User: What surface does this 72-residue minibinder cover? Its target is an AraC-type HTH transcription regulator ligand-binding-domain protein from Rathayibacter tritici, possibly just one domain.

Target: MLRNPGQAESVDRRGAVHGEPAMQWMAGLGYDVMSESPRMQEGGDVIRGRTFAVARLWHDASALSRRAGGGGSATSLVVEGRTRVTRGATSIEVGKGEGFIGTLDGATTVEVENSVCSIELRVSESFLRRYSVSVADGLHWLGPDLDSLPWLLSLAHATLASRGSAAR

Starting binder: MTAAVKFLVFLVEAEAKLFGLTPEEALEKFEKRAEKLLKDLKNGSEDDEEEYEIAKKLAEKGKEFFKKKIKQ

Computed backbone of the complex, before any changes:
Amino acid sequence: MLRNPGQAESVDRRGAVHGEPAMQWMAGLGYDVMSESPRMQEGGDVIRGRTFAVARLWHDASALSRRAGGGGSATSLVVEGRTRVTRGATSIEVGKGEGFIGTLDGATTVEVENSVCSIELRVSESFLRRYSVSVADGLHWLGPDLDSLPWLLSLAHATLASRGSAAR
Amino acid sequence: MTAAVKFLVFLVEAEAKLFGLTPEEALEKFEKRAEKLLKDLKNGSEDDEEEYEIAKKLAEKGKEFFKKKIKQ
């Protein structure tokens, strides 16, 4: 399966969009918008490889459901804003400079009061297994002392630079 | 391209926080996993030497990231 685990296969870059197109783009990332609004906005960038996806995402949807799928993991690191994340009986508040990580075998609800900007990393079960990376089952808060956040931010930035541009 | 090294640094840091690994254990795990990742990149990108060299440099920076935690 893995020919080059770090190789990106596609890059999807999007400026701000509204309403139905915004909801459809989120659905392509595995998020169902639970609070439909013709004024919903979103924007961001996604890098997809065979065993991973990295997204920089901003949106103002008040509630999203991240669909269950597979046996890998998903991480979200909040760059701006705040979110409340729920999986089963577990509910956590995640603010700027914090994050959460969870296994993808259960659905996760993400609620936002105003807006949020986050970095999301998904890795496949095959990646975790090949490199012997352990992720605890369920949903877990990652505190504000997450020193590796700049590494993920630099990944999103490098993608933007390699494709020409843009700012944020 | 070399994205895997960057998210491996993060994943090892997250693992260390979730499972209570010492800084020394985290460094050891990162080094072993990065070595395997670099071998996979070299084998899978045999004609892309520039990508491999960038990944090696990032892996060295990742080692420094974890070594700094030991000094604390």
């Amino acid at each position: 399966m893995l020919r080059n685990p770090g190789q990106a296969e596609s890059v999807d870059r999007r400026g701000a969009v509204h309403g139905e197109p915004a909801m459809q783009w989120m659905a392509g990332l595995g998020y169902d918008v639970m609070s439909e609004s013709p004024r919903m906005q979103e924007g961001g960038d996604v890098i997809r490889g065979r065993t991973f996806a990295v997204a920089r995402l901003w949106h103002d949807a008040s509630a999203l459901s991240r669909r269950a799928g597979g046996g890998g993991s998903a991480t979200s690191l909040v760059v701006e804003g705040r979110t409340r994340v729920t999986r089963g009986a577990t509910s956590i508040e995640v603010g700027k400079g914090e994050g959460f990580i969870g296994t993808l075998d259960g659905a996760t609800t993400v609620e936002v009061e105003n807006s949020v900007c986050s970095i999301e990393l998904r890795v496949s079960e095959s990646f975790l297994r090949r490199y012997s990376v352990s992720v605890a089952d369920g949903l877990h808060w990652l505190g504000p002392d997450l020193d590796s956040l700049p590494w993920l931010l630099s990944l999103a930035h490098a993608t933007l630079a390699s494709r020409g541009s843009a700012a944020r | 391209m070399t994205a895997a090294v960057k998210f491996l640094v993060f994943l090892v840091e997250a693992e260390a926080k979730l499972f209570g690994l010492t800084p020394e254990e985290a460094l050891e795990k990162f080094e072993k996993r990065a070595e395997k990742l670099l071998k996979d990149l070299k084998n899978g990108s045999e004609d892309d030497e520039e990508e491999y060299e960038i990944a090696k440099k990032l892996a060295e920076k990742g080692k420094e990231f974890f070594k700094k935690k030991i000094k604390q």

Model: It covers a largely hydrophobic patch of target strands, loops and helices, including F127, Y131, W151 and L155. The binder's first helix lies across it, flanked by the second and third. All structures and binding effects here are computed, not measured.

User: Tell me if F19Y/K36S compromises binding. The binder's first-helix F19 rests on the target's S134–A136 loop; its second-helix K36 touches target R130 and Y131, hydrogen-bonding to R130's backbone.

Model: Yes, predicted binding is severely compromised. Y19 hydrogen-bonds to the target's A136 backbone but leaves V135, and S36 reaches only Y131. The hydroxyl may displace a well-seated ring, though either substitution could be responsible.

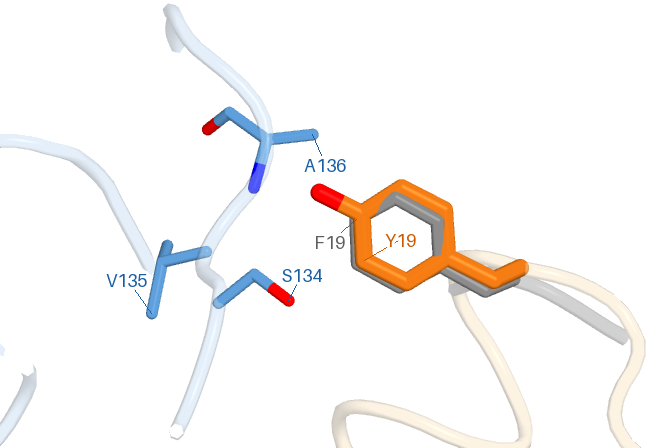
F19Y beside target S134, V135 and A136, with the old side chain gray, the new one orange and target residues blue. Each close-up shows one of several predicted models, with close polar atoms joined by dashes; the text counts only contacts that most of the models share.

User: If the binder carried E13D, would binding get stronger? This first-helix glutamate touches target L146, D147 and S148, hydrogen-bonding to the latter two.

Model: Yes, it is predicted to get stronger, making this the incumbent, the best design so far. D13 keeps hydrogen bonds to the target's S148 side chain and backbone while withdrawing from D147. The shorter acid probably eases repulsion between negative charges.

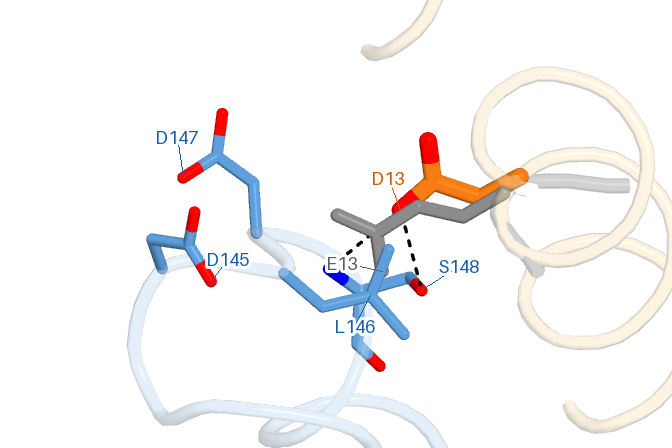
E13D with target D145, L146, D147 and S148.

User: Does A3Q/V12S render the binder less effective? Both sit in its first helix, where A3 grazes target L155 and V12 has no lasting target contact.

Model: No, more effective in the model, and both join the incumbent. Q3 brushes target L155, A158 and T159, while S12 stays clear. Elsewhere, binder L8 settles against target F127 and Y131, and binder K6 regains a hydrogen bond to target S154. Subtle reseating may explain the gain, but neither substitution is isolated.

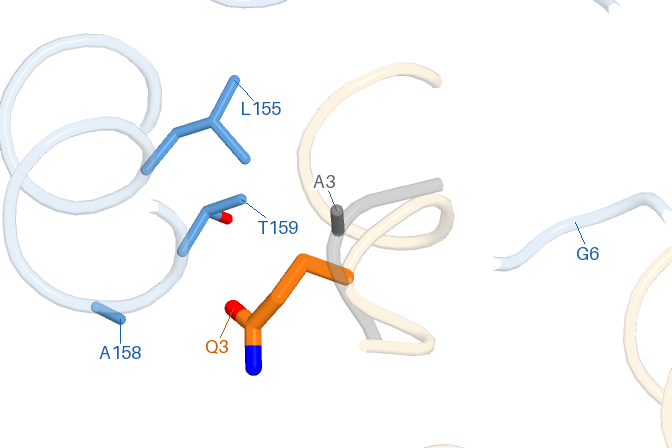
A3Q with target G6, L155, A158 and T159.

User: Following F10I/F65Q, how does the binder compare with the incumbent? Its first-helix F10 nestles among target T75, L142, L146 and L152; its third-helix F65 meets target D147, S148 and W151.

Model: It is predicted to bind comparably, so the incumbent stays. I10 keeps target T75 and L152 and finds other partners, including L121 and L155. Q65 hydrogen-bonds to target W151. Isoleucine apparently supplies enough hydrophobic surface to stand in for the ring.

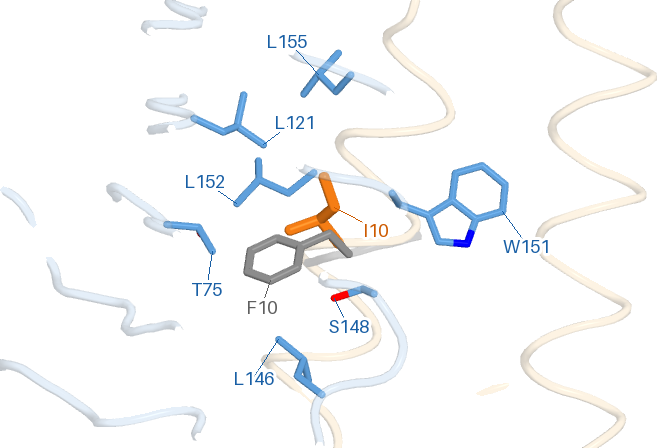
F10I with target T75, L121, L146, S148, W151, L152 and L155.

User: Would K17R tighten or loosen the grip? The binder's first-helix K17 forms a salt bridge with target D145 and leans on L146.

Model: Neither, the model suggests, and it is not kept. R17 makes the same contacts, as one might expect of another long, positive side chain.

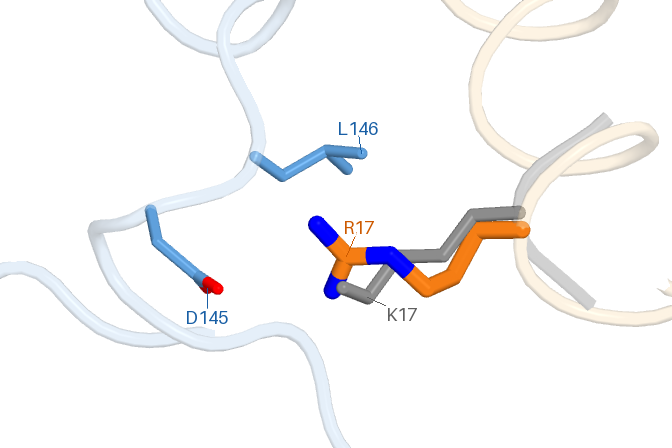
K17R with target D145 and L146.

User: Evaluate the effect of V9I/L37I on affinity. The binder's first-helix V9 touches target W151, and its second-helix L37 touches target Y131.

Model: There is no discernible effect on computed affinity, so the incumbent stands. Each isoleucine keeps its aromatic partner, suggesting that these sites tolerate similar aliphatic shapes.

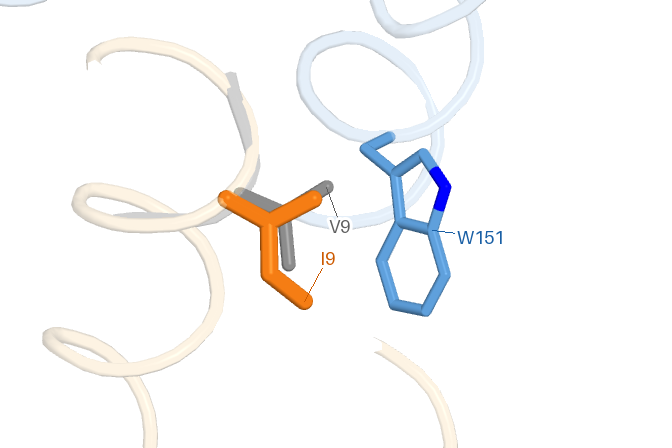
V9I with target W151.

User: Tell me if L8F/R33N compromises binding. The binder's first-helix L8 lies against target F127 and Y131. Its second-helix R33 touches target Y131 and V133 and hydrogen-bonds to the Y131 and S132 backbones.

Model: Yes, modelled binding suffers badly, and the binder shifts position. F8 trades target F127 for V133, while N33 holds only S132. Extra bulk at binder position 8, shorter reach at 33, or both may unseat it.

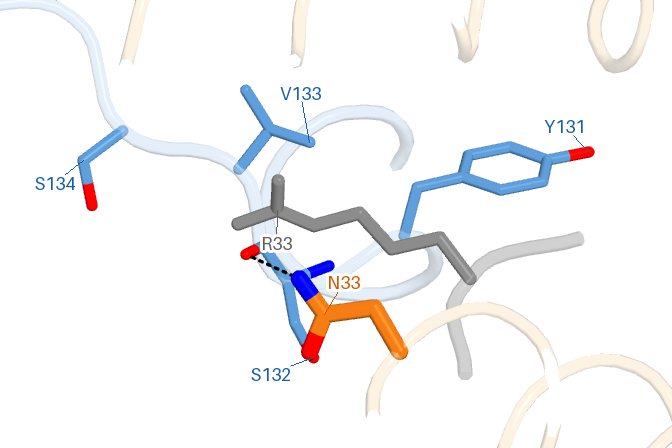
R33N with target Y131, S132, V133 and S134.

User: If the binder carried K61E, would binding get stronger? This third-helix lysine rests against target W151.

Model: No, predicted binding stays about the same, and the lysine remains. E61 still touches that ring, so the contact probably depends on the side chain's carbon stem more than its charge.

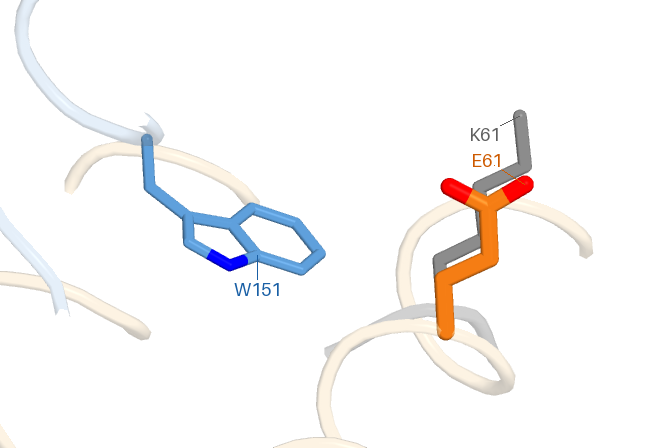
K61E with target W151.

User: Does F19L/L37G render the binder less effective? Its F19 covers the target's S134–A136 loop, and its L37 meets target Y131.

Model: Yes, far less effective by prediction. L19 only skims target S134 and A136, and G37 hardly reaches Y131. Binder K36 also loses its hydrogen bond to target R130. Both substitutions thin the packing, and glycine may destabilize the second helix.

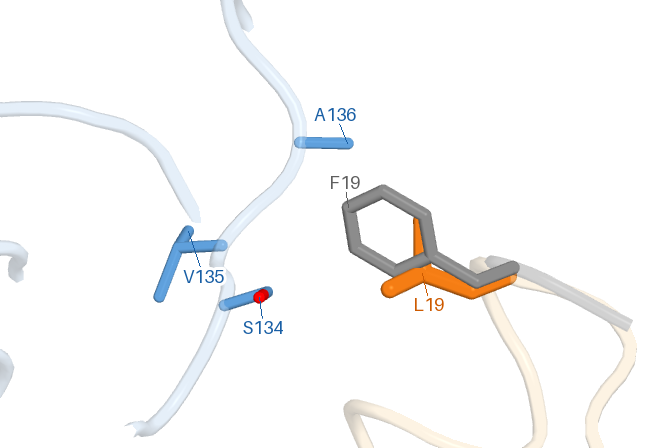
F19L with target S134, V135 and A136.

User: Following K17M/K36D, how does the binder compare with the incumbent? Its K17 pairs with target D145, while its K36 hydrogen-bonds to target R130's backbone, close to that residue's positive charge.

Model: Expected binding is comparable, and neither is kept. M17 loses the salt bridge and grazes target W141, L142 and L146; D36 touches only target Y131. Both lysines seem dispensable, although opposing effects could cancel. This hints that F19Y, more than K36S, drove the first trial's loss.

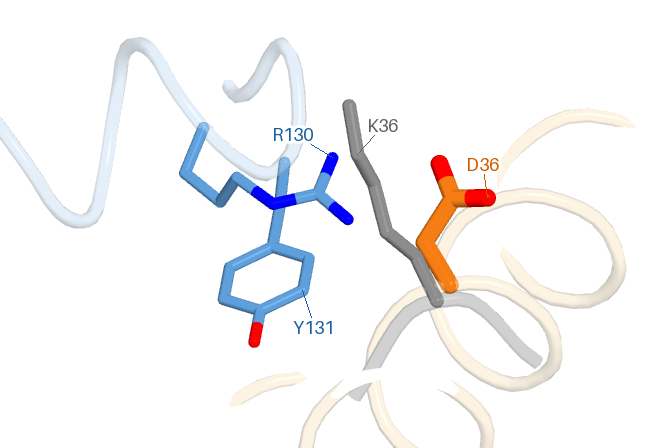
K36D with target R130 and Y131.

User: Would L8W/E51G tighten or loosen the grip? The binder's L8 contacts target F127 and Y131, and its third-helix E51 brushes target Q7.

Model: Loosen it greatly, according to the prediction. W8 adds target V133, G51 makes no lasting contact, and binder K36 loses its hydrogen bond to target R130. Both aromatics tried at binder position 8 accompany large losses, suggesting crowding, though glycine could also weaken the third helix.

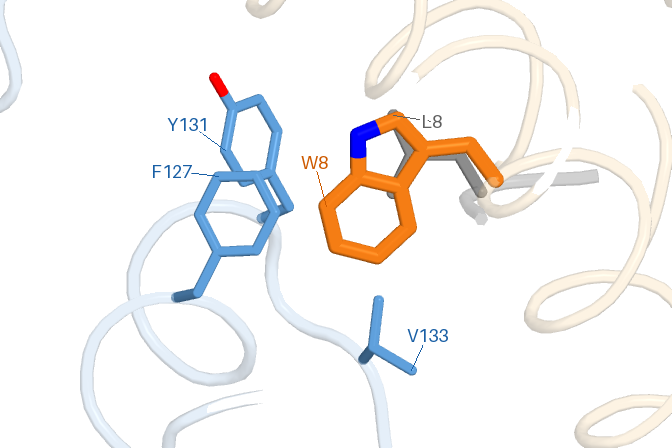
L8W with target F127, Y131 and V133.

User: Evaluate the effect of L58Q on affinity. This leucine in the binder's third helix only just reaches target W151.

Model: Predicted affinity is essentially unchanged, so the leucine stays. Q58 is equally peripheral, which probably explains the tolerance. New contacts between the binder's N-terminus and the target's C-terminal tail bring no evident benefit.

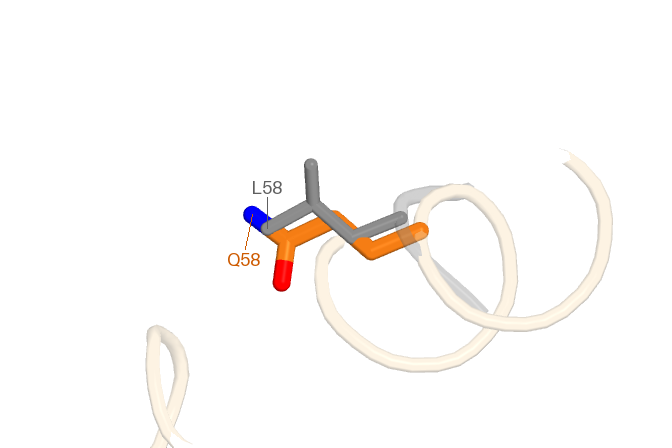
L58Q, with no target residue close enough to be drawn.

User: Tell me if L18Y/S45N compromises binding. The binder's first-helix L18 touches target A136 and H140, and its loop residue S45 grazes target R3.

Model: No, modelled binding is intact but no better, so the incumbent holds. Y18 keeps target H140, swaps A136 for L142 and hydrogen-bonds to the W141 backbone. N45 has no steady partner. There seems to be room for a ring at binder position 18.

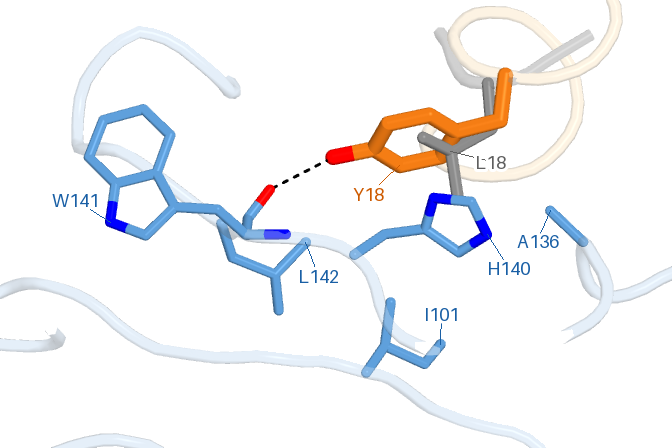
L18Y with target I101, A136, H140, W141 and L142.

User: If the binder carried F7V/K36L, would binding get stronger? Its first-helix F7 sits among target F52, V54, L121, F127 and L155; its K36 still lies against target R130 and Y131.

Model: Yes, stronger binding is predicted, and this becomes the incumbent. V7 keeps those partners except V54, while binder A4 and F10 gain target F127 and L121, respectively. L36 loses the hydrogen bond but touches both target residues without placing a positive charge beside R130. Closer seating, reduced repulsion with packing preserved, or both could explain it.

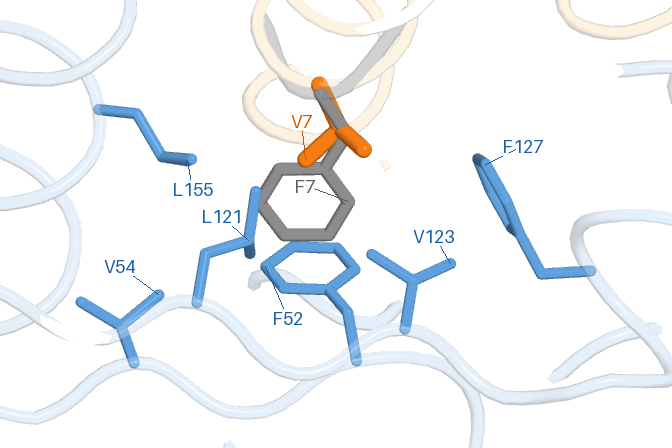
F7V with target F52, V54, L121, V123, F127 and L155.

User: Does K17V/R33Y render the binder less effective? Its K17 bridges to target D145, and its R33 hydrogen-bonds to the target's Y131 and S132 backbones.

Model: Yes, it is predicted to be less effective. V17 keeps only target L146; Y33 touches target Y131 and V133 without the hydrogen bonds. Binder E15 also loses its bond to target S134. Since the salt bridge seemed expendable earlier, losing arginine's hydrogen-bond donors is the likelier cause.

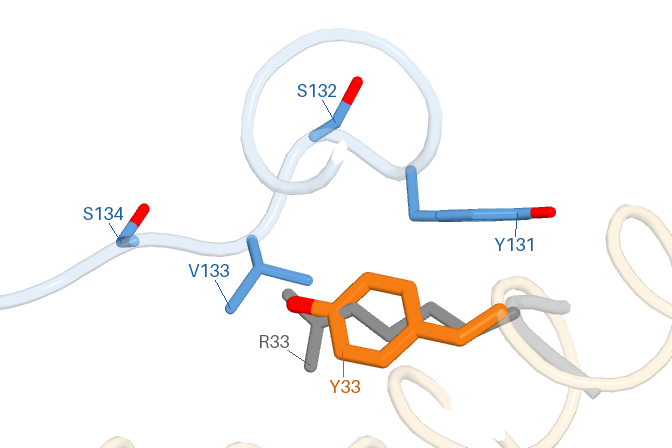
R33Y with target Y131, S132, V133 and S134.

User: Following F10K/L37Y, how does the binder compare with the incumbent? Its F10 now contacts target T75, L121, L142, S148 and L152, and its L37 rests on target Y131.

Model: It binds far worse in the model. K10 touches target L77 and L121 and hydrogen-bonds to S148, whose backbone bond to binder D13 disappears. Y37 still meets target Y131. Burying charge in a hydrophobic pocket is probably costly, though the bulkier tyrosine may contribute.

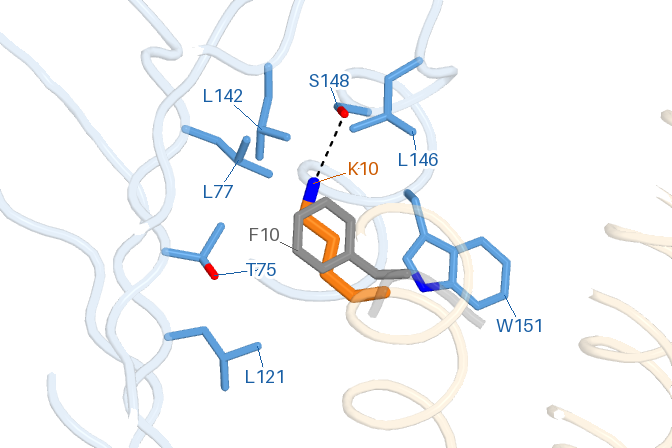
F10K with target T75, L77, L121, L142, L146, S148 and W151.

User: Which design is best overall, and what does this target want?

Model: The best carries A3Q/F7V/V12S/E13D/K36L. It is predicted to bind far better than the start, with a confidently modelled interface.

Final binder: MTQAVKVLVFLSDAEAKLFGLTPEEALEKFEKRAELLLKDLKNGSEDDEEEYEIAKKLAEKGKEFFKKKIKQ

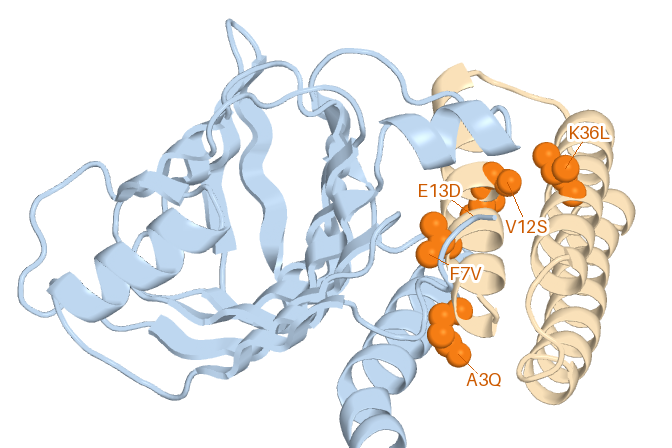
The final complex, with the target pale blue, the binder pale orange and side chains that differ from the start as orange spheres.

The predictions favor a hydrophobic face on the binder's first helix: valine at 7 against target F52 and L121, leucine at 8 against target F127 and Y131, phenylalanine or isoleucine at 10 near target L152, and phenylalanine at 19 on the target's S134–A136 loop. Beside that face, they favor a short acid at binder position 13, hydrogen-bonding to target S148 while clearing D147.

On the binder's second helix, they favor arginine at 33 for the target's backbone carbonyls, and aliphatic side chains at 36 and 37 against target Y131. Binder positions 17, 18, 58, 61 and 65 look more permissive.

The predictions argue against aromatics at binder position 8, charge at 10, replacing F19 or R33, and glycine or tyrosine at 37. Each of those warnings comes from paired substitutions, so individual blame remains an inference.